The antibody Fv described here covers a mixed surface of loops and helices on glycine reductase. A loop rich in lysine and glycine runs through the site, flanked by hydrophobic, aromatic and charged side chains.

Target sequence: MRIILFFDQIQSGTGGKEGSNVELAVEKGGIGSYLMFEEYIKEIGGTVIATTYCSDNYFKDNEETVLSKMEGLVNKVKADILLCGPCFNYHNYAEMSSVLADYIQKKTECKPIVVCSEENADVIEKYKNDIVMVKMPKKGGTGLRESLKNMAKVIKKVHNNEKLAVEDNIYL

Starting Fv: VH: QVQLVQSGAEVKKPGSSVKVSCKASGYTFTDHFMHWVRQAPGQGLEWIGVIDPKDDEIAYNQKFKGRATITADKSTSTAYMELSSLRSEDTAVYYCARADDEEGEYHLYLDVWGQGTLVTVSS VL: QIQLTQSPSSLSASVGDRVTITCSASSSVYLMYWYQQKPGKAPKAWIYKTSNLESGVPSRFSGSGSGTDYTLTISSLQPEDFATYYCQQALDYPWTFGGGTKVEIK

Predicted starting complex, target first:
């Protein structure tokens, strides 16, 4: 199972929220917060072949370019899954991830998954019926490891075209 | 100026309870989680638990579950930790500590600490 | 729960010495946090997210590491640096601290 990560400047470790303008970049393999869930991805037979990232500010100003380049990349490397997140409570990351996921799902055979917490209520309500959105705990909340394990299970189910339900801890 | 001011030292008998207060000022109380940490004389730091004052979500260290009660009063910007069924091993300095509030980061740390409250349990 | 082992538990050093304190986690923790505590005082946040210095922390301090193994280094020890240093993980509740490293004047 071939996975591409899509991170913001925080999860990639390349910037902070304030004043960040990190251009779209690609690194081979997993970087940044991937260390947090690497073992769970390996357990489901997944391989993170690349980590893509940009800041929300860069995406806002360069949306068409990011969408086009991401489309080209997922097709070139024959990615099975595009994992956007974990976004946690960062609204702008959840929003750009959902825009990207909706685009990739419509334009490619790659299956996107967005991962965020309930603080992103407006983004969740807009996209939950169109893309797979996995729950995460609120910032500083409980159950992070269990949620990351569940995220990996959902990735496997999506890859295998299995039906998802409320017990899969997704937004419905 | 961010500040956490705790209640004064207490001397307790075994089997009794203690309630330590932590008054917050200089920031929006509901924007930051409040943690409780203790330190026995000459020992390291031990995490007791945390409360989110916004919605009263709480997590306890299992070691203290059933004996520790953490609460928060939004109207006075004050957090409380009560420890019941006290033993001599509970003799420690009890700290409240505020968590950092960084959007986009799940993982937090304790950026501001109270001065500590010495609780002595002796017969 | 994740156990943190600090080494050494204490050390005696002279002003100007390079000091290295290690923190080893029982499982991967992603990021490490460090606190300084002087006798009779509350701990102070010192290093956050492995390598970032808290405001007011002198540049002679540094943090590094990944996965299970992390370090705090003082490049040239100063009189005001004699304290106990604690590592802390915030990946899982219960949050856990290392046992501390007491840095003393030789």
């Amino acid at each position: 199972m071939r996975i591409i990560l899509f991170f913001d400047q925080i999860q990639s470790g390349t910037g902070g929220k304030e004043g960040s303008n990190v251009e779209l970049a690609v690194e081979k393999g997993g970087i940044g917060s991937y260390l947090m869930f690497e073992e769970y991805i390996k357990e489901i037979g997944g391989t993170v072949i690349a980590t893509t990232y940009c800041s929300d500010n860069y995406f806002k100003d360069n949306e068409e370019t990011v969408l086009s380049k991401m489309e080209g990349l997922v097709n070139k490397v024959k990615a099975d899954i595009l994992l956007c997140g974990p976004c946690f409570n960062y609204h702008n990351y959840a929003e750009m991830s959902s825009v990207l996921a909706d685009y990739i799902q419509k334009k490619t055979e790659c299956k996107p998954i967005v991962v965020c917490s309930e603080e992103n209520a407006d983004v969740i309500e807009k996209y939950k019926n169109d893309i797979v959105m996995v729950k995460m705990p609120k910032k500083g909340g409980t159950g992070l490891r269990e949620s990351l394990k569940n995220m990996a299970k959902v990735i496997k189910k999506v890859h295998n075209n299995e039906k998802l339900a409320v017990e899969d801890n997704i937004y419905l | 100026q961010v500040q956490l001011v705790q209640s004064g030292a207490e001397v307790k008998k075994p089997g009794s309870s203690v309630k330590v207060s932590c008054k917050a000022s200089g920031y929006t109380f509901t924007d930051h989680f409040m943690h409780w940490v203790r330190q026995a004389p000459g020992q390291g730091l031990e995490w007791i638990g945390v409360i989110d004052p916004k919605d009263d979500e709480i997590a306890y260290n299992q070691k203290f579950k059933g004996r520790a009660t953490i609460t928060a009063d939004k109207s006075t910007s004050t957090a409380y930790m009560e420890l019941s069924s006290l033993r001599s091993e509970d003799t420690a300095v009890y700290y409240c500590a505020r968590a950092d509030d960084e959007e986009g980061e799940y993982h937090l740390y304790l950026d501001v600490w109270g001065q500590g409250t010495l609780v002595t349990v002796s017969s | 729960q994740i156990q943190l082992t600090q080494s050494p538990s204490s050390l005696s050093a002279s002003v100007g010495d390079r000091v290295t304190i290690t923190c080893s986690a029982s499982s991967s923790v992603y990021l490490m946090y460090w606190y300084q505590q002087k006798p009779g005082k509350a701990p102070k946040a010192w290093i956050y997210k492995t390598s970032n210095l808290e405001s007011g922390v002198p540049s002679r301090f540094s943090g590094s590491g990944s996965g299970t193994d992390y370090t705090l280094t003082i490049s040239s020890l100063q009189p005001e640096d004699f304290a106990t240093y604690y590592c802390q993980q915030a990946l899982d509740y219960p949050w856990t601290f290392g046992g501390g490293t007491k840095v003393e004047i030789k």

Nobody has measured binding here: all structures and outcomes are computed predictions. Binder residues carry the prefix VH or VL and are numbered sequentially along each chain, while unprefixed residues belong to the target. Each variant is made from the best design so far, the parent, and replaces it only if predicted to be better.

VL Y30->L changes a CDR-L1 tyrosine that lies against G32, S33 and M36. For this variant, the predicted strength of binding shrinks. Leucine reaches only S33, and VH H107 also loses M36. The broad ring probably covers this helix end better than a shorter, branched side chain can.

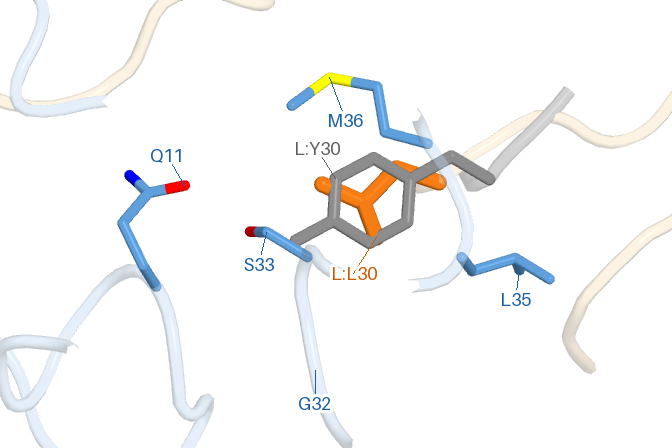
VL Y30->L near G32, S33 and M36, with the old side chain gray, the new one orange and target residues blue. The close-ups each come from a single predicted structure, whose polar contacts are dashed; the description keeps to bonds found in a majority of the models.

VH Y106->F removes a hydroxyl in CDR-H3. The tyrosine contacts F88, P137, K138, K139 and L144, and hydrogen-bonds to the backbones of G140 and G141. Given this mutation, the model expects essentially unaltered binding, so the parent stays. Phenylalanine keeps the packing and gives up the G141 bond, suggesting that the ring matters more than the hydroxyl.

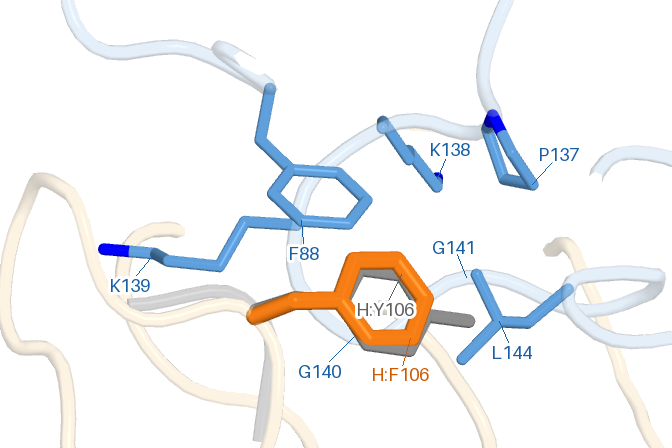
VH Y106->F among F88, L144 and the loop from P137 to G141.

VH L108->I reshapes a CDR-H3 side chain resting on K139 and G140. Should it be adopted, the target is expected to be held more weakly. Isoleucine touches only K139, and both the VH D101 salt bridge to K139 and the VH Y106 backbone bond to G140 disappear. Branching nearer the backbone may fit poorly against this loop.

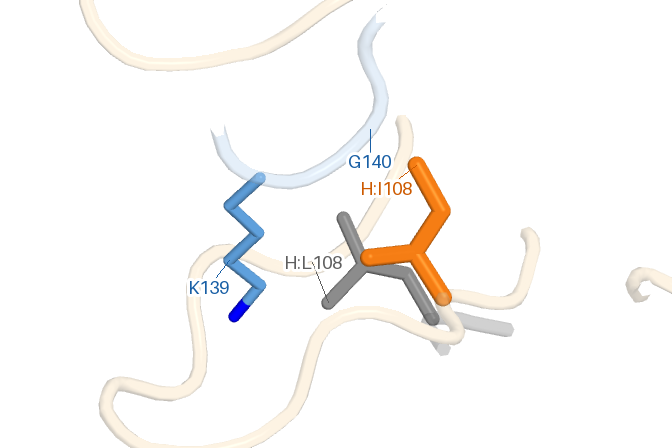
VH L108->I beside K139 and G140.

VL Y93->D replaces a CDR-L3 tyrosine that touches G140 and T142 and hydrogen-bonds to the G140 backbone. The binder bearing it outperforms the parent in the prediction and becomes the new parent. Aspartate keeps T142 and bonds to the G143 backbone. VH F33, VH H35 and VH W47 gain contacts with K139, G140 and T142 respectively, although others go, including the VH D101 salt bridge. The smaller residue plausibly lets the loop settle differently between the two chains.

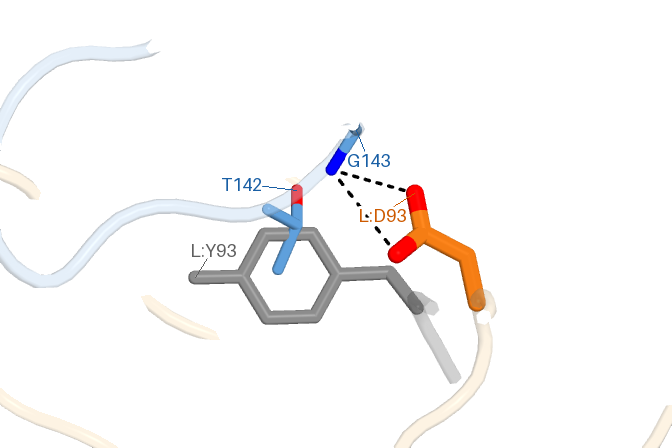
VL Y93->D by T142 and G143, with the old binder laid onto the new pose.

VH D101->T neutralizes a CDR-H3 residue that now only grazes N89 and K139. For this variant, the modelled strength of binding falls. Threonine lies against K139, but VH D100 loses its salt bridge to that lysine and VH E103 its bond to the H91 backbone. The cost may come from disturbing these neighbours.

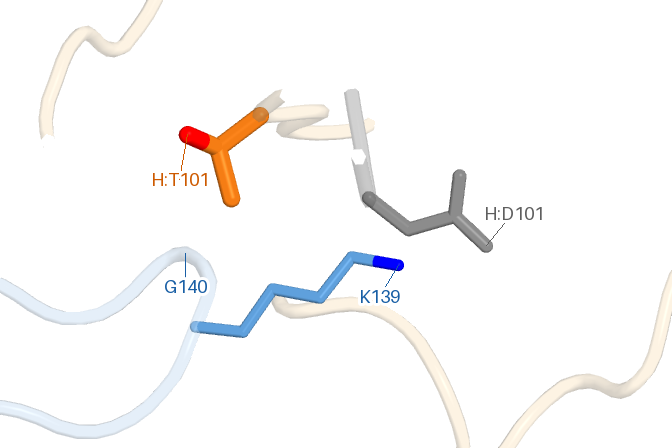
VH D101->T near K139 and G140.

VH Y106->F/VH L108->S alters two CDR-H3 residues, the first now touching F88 and L144, the second G140. Given this pair, the model expects improved binding, and both are carried forward. Phenylalanine adds M36, while serine keeps G140 and hydrogen-bonds to its backbone. Glycine leaves its backbone accessible, which may suit a small polar partner, but neither mutation is tested alone on this parent, so the credit belongs to the pair.

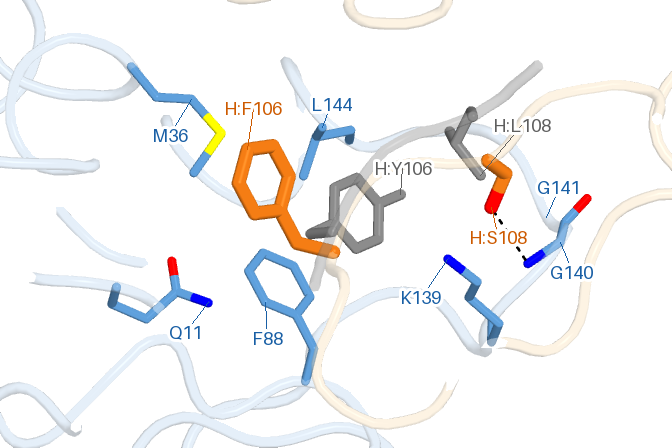
VH Y106->F/VH L108->S with M36, F88, K139, G140 and L144.

VH F33->S/VL A90->M changes a CDR-H1 ring that spans K138 through G141 and a CDR-L3 alanine at the edge of L144. Should both be adopted, the predicted hold on the target loosens. Serine touches only G140, bonding to its backbone, and methionine still scarcely reaches L144. Losing the ring's broad cover is a likely cause, though the two effects cannot be separated.

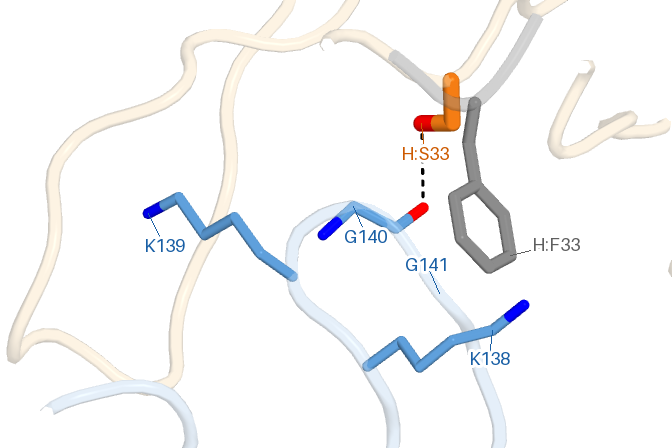
VH F33->S against K138, K139, G140 and G141.

VH E102->A trims a CDR-H3 glutamate that bonds to N89 through its own backbone. The binder bearing it is predicted to perform like the parent, which is retained. The bond survives, as it needs no particular side chain, and a few contacts lost elsewhere seem to cost little.

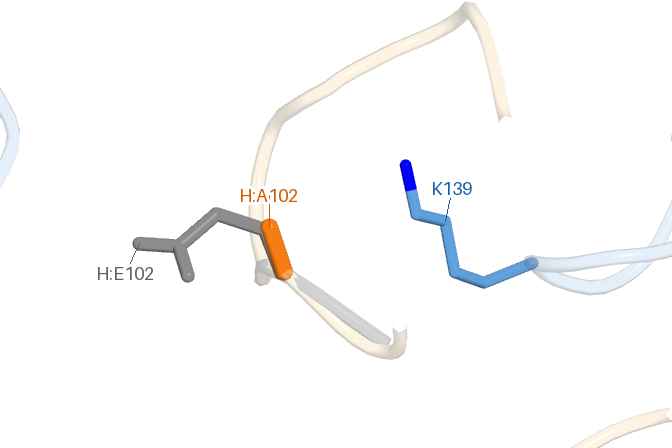
VH E102->A near K139.

VL D93->H puts a ring in place of the aspartate that meets T142 and the G143 backbone. For this variant, the computed strength of binding declines. Histidine bonds to the G140 backbone and touches G141 and T142, much like the original tyrosine, while VH F33 loses K139, G140 and G141. A ring here appears to interfere with the seating of the loop.

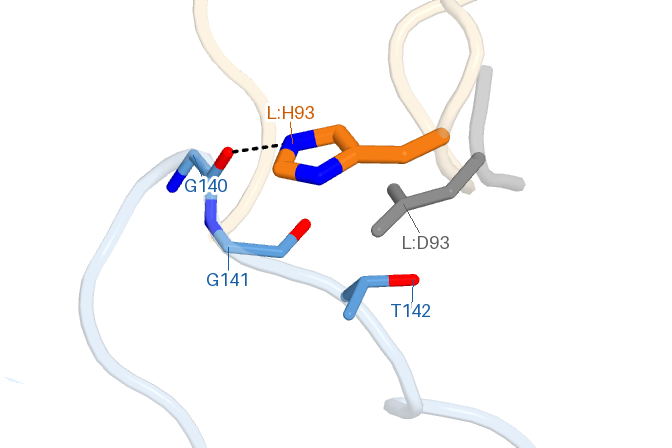
VL D93->H by G140, G141 and T142, with the old binder laid onto the new pose.

VH D100->E/VL D93->T lengthens the CDR-H3 acid paired with K139 and neutralizes the partner of T142 and G143. Given these mutations, the model expects diminished binding. Both new residues keep those contacts, but VH S108 loses its bond to G140. A subtle shift in fit is possible, and either mutation could be responsible.

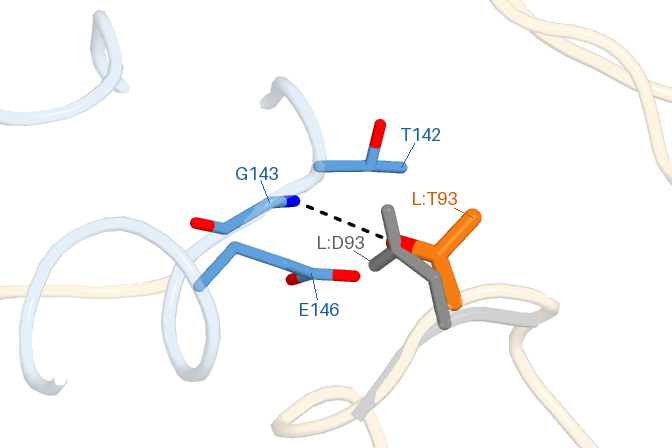
VL D93->T near T142, G143 and E146.

VH E103->A shortens a CDR-H3 glutamate that forms a salt bridge with K17, lies against N89 and Y90, and bonds to the H91 backbone. Should it be adopted, the target is predicted to be held less tightly. Alanine merely brushes I10, K17 and N89, and the VH S108 bond to G140 goes too. A methyl group seems too small for this patch.

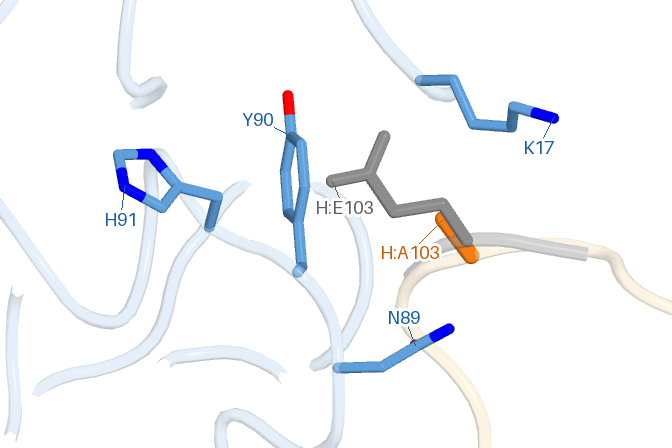
VH E103->A with K17, N89, Y90 and H91.

VH H107->V changes a CDR-H3 residue whose backbone bonds to K139. The binder bearing it performs like the parent in the model and is set aside. Valine preserves the bond and VH F106 picks up Q11, so the histidine ring looks dispensable.

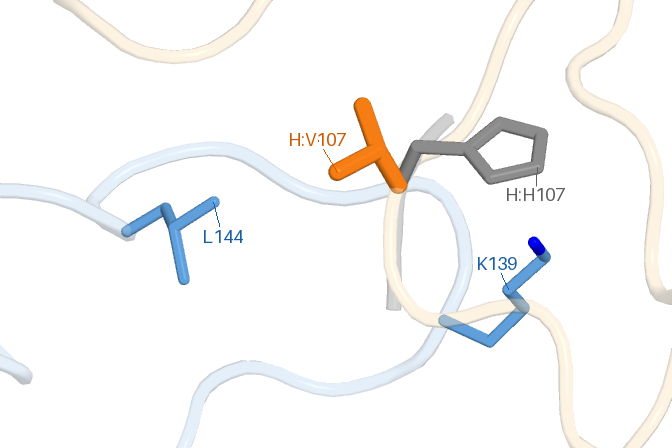
VH H107->V beside K139 and L144.

VL L91->R replaces a CDR-L3 leucine that contacts L144 and R145 and shares a backbone hydrogen bond with R145. For this variant, the predicted strength of binding persists, and the parent stays. Arginine bonds to the M36 backbone but comes close to the positive R145, while VH H107 takes up L144. Gains and losses may cancel.

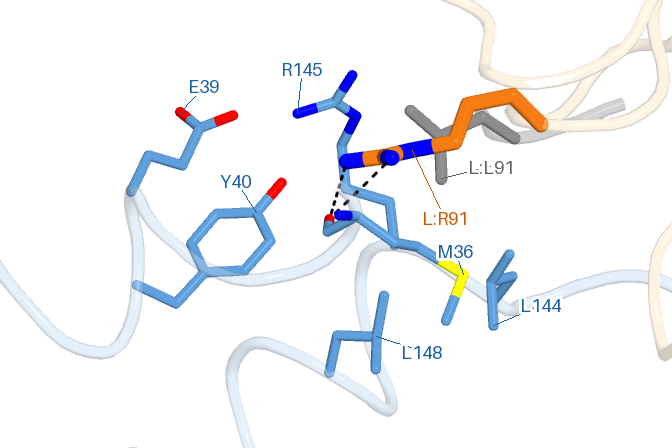
VL L91->R among M36, L144, R145 and L148.

VH D101->K reverses the charge of a residue on the fringe of N89 and K139. Given this mutation, the model expects about the same binding, so it is not kept. Lysine remains just as peripheral. Although the parent differs, this suggests that threonine's earlier penalty is not simply a matter of lost negative charge.

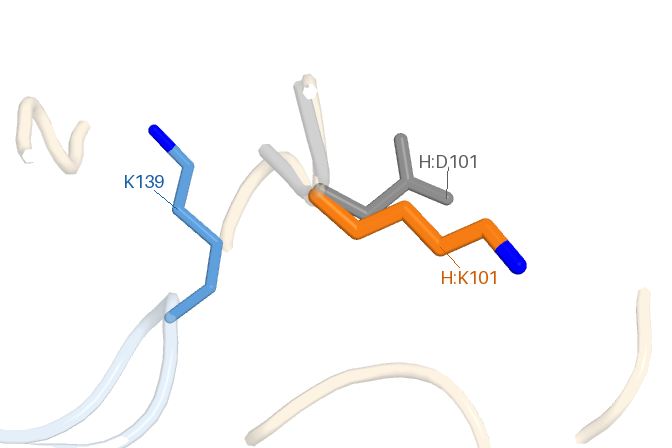
VH D101->K near K139.

VH E103->I puts a hydrophobic side chain where glutamate engages K17, N89, Y90 and H91. Should it be adopted, the target is expected to be held about as tightly, and glutamate stays. Isoleucine rests on E18 and Y90. Unlike alanine, it may offer enough packing to make up for the missing salt bridge.

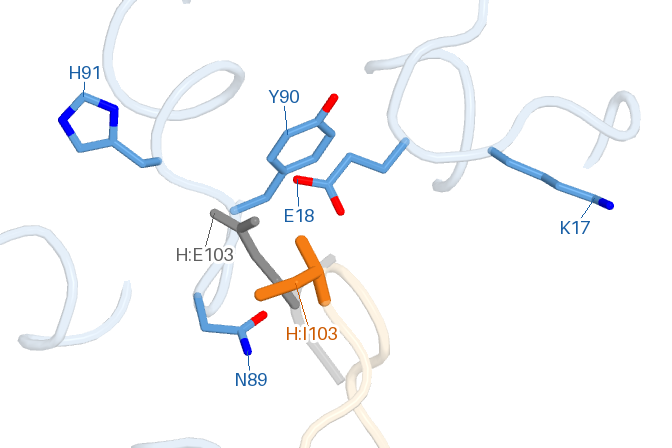
VH E103->I with K17, E18, N89, Y90 and H91.

VH E103->K swaps that same glutamate, the partner of K17, for a positive residue. The binder bearing it is predicted to underperform the parent by a wide margin. Lysine leaves the patch and only skims K139, VH F106 loses L144, and VH S108 loses its G140 bond. Repulsion from K17 probably displaces this part of CDR-H3.

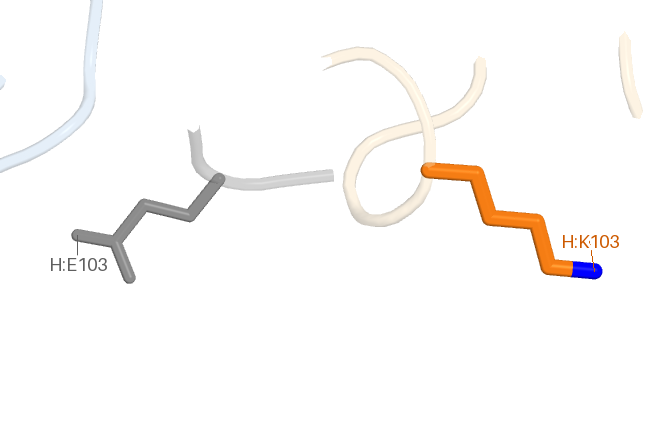
VH E103->K, with the old binder laid onto the new pose and no target residue near enough to draw.

VH H107->P brings proline to a position that bonds to K139 through its backbone. For this variant, the predicted strength of binding grows, and the mutation is kept. Proline gives up that bond and lies against L144. VH F106 gains K138 and K139, and the VH E102 backbone bonds to K139, though VH E103 loses H91. Since valine makes little difference here, proline may help by constraining the shape of CDR-H3.

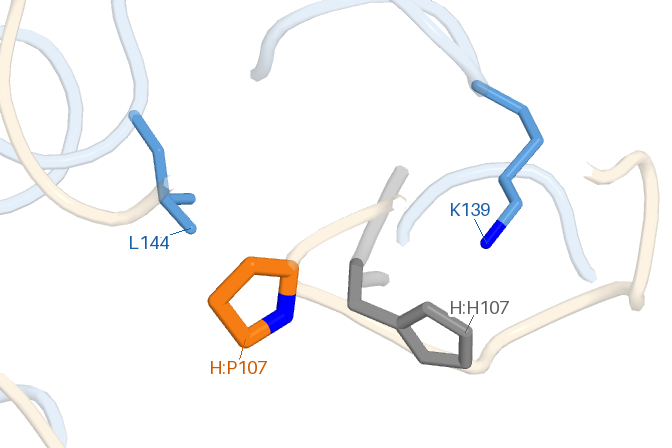
VH H107->P beside K139 and L144.

The best design overall therefore carries VH Y106->F/VH H107->P/VH L108->S/VL Y93->D. It is predicted to bind far better than the starting Fv, and the model is confident of its interface.

Final Fv: VH: QVQLVQSGAEVKKPGSSVKVSCKASGYTFTDHFMHWVRQAPGQGLEWIGVIDPKDDEIAYNQKFKGRATITADKSTSTAYMELSSLRSEDTAVYYCARADDEEGEFPSYLDVWGQGTLVTVSS VL: QIQLTQSPSSLSASVGDRVTITCSASSSVYLMYWYQQKPGKAPKAWIYKTSNLESGVPSRFSGSGSGTDYTLTISSLQPEDFATYYCQQALDDPWTFGGGTKVEIK

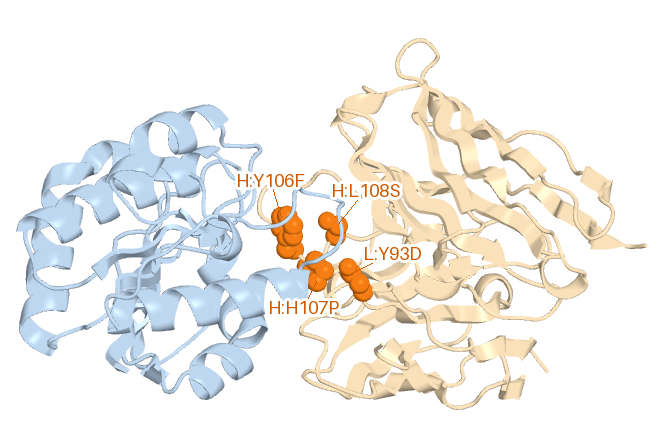
The final complex, with the target pale blue, the binder pale orange and side chains that differ from the start as orange spheres.

The predictions favor a binder that closely surrounds the target's loop from K138 to G143. Acids meet its lysines, with VH D52, VH D55 and VH E57 at K138 and VH D100 at K139. An aromatic ring at VH 33 covers the loop, while aspartate at VL 93 and serine at VH 108 bond to its backbone, the serine being supported only together with VH F106. Beside the loop, the model favors a ring at VH 106 against F88 and L144, proline at VH 107, tyrosine at VL 30 over S33 and M36, and either glutamate or isoleucine at VH 103 to reach Y90.

VH 102 and VL 91 tolerate the substitutions tried, and VH 101 accepts lysine but not threonine. The predictions argue against rings at VL 93, isoleucine at VH 108, leucine at VL 30, alanine at VH 103 and, most strongly, lysine at VH 103, where it would face the target's K17.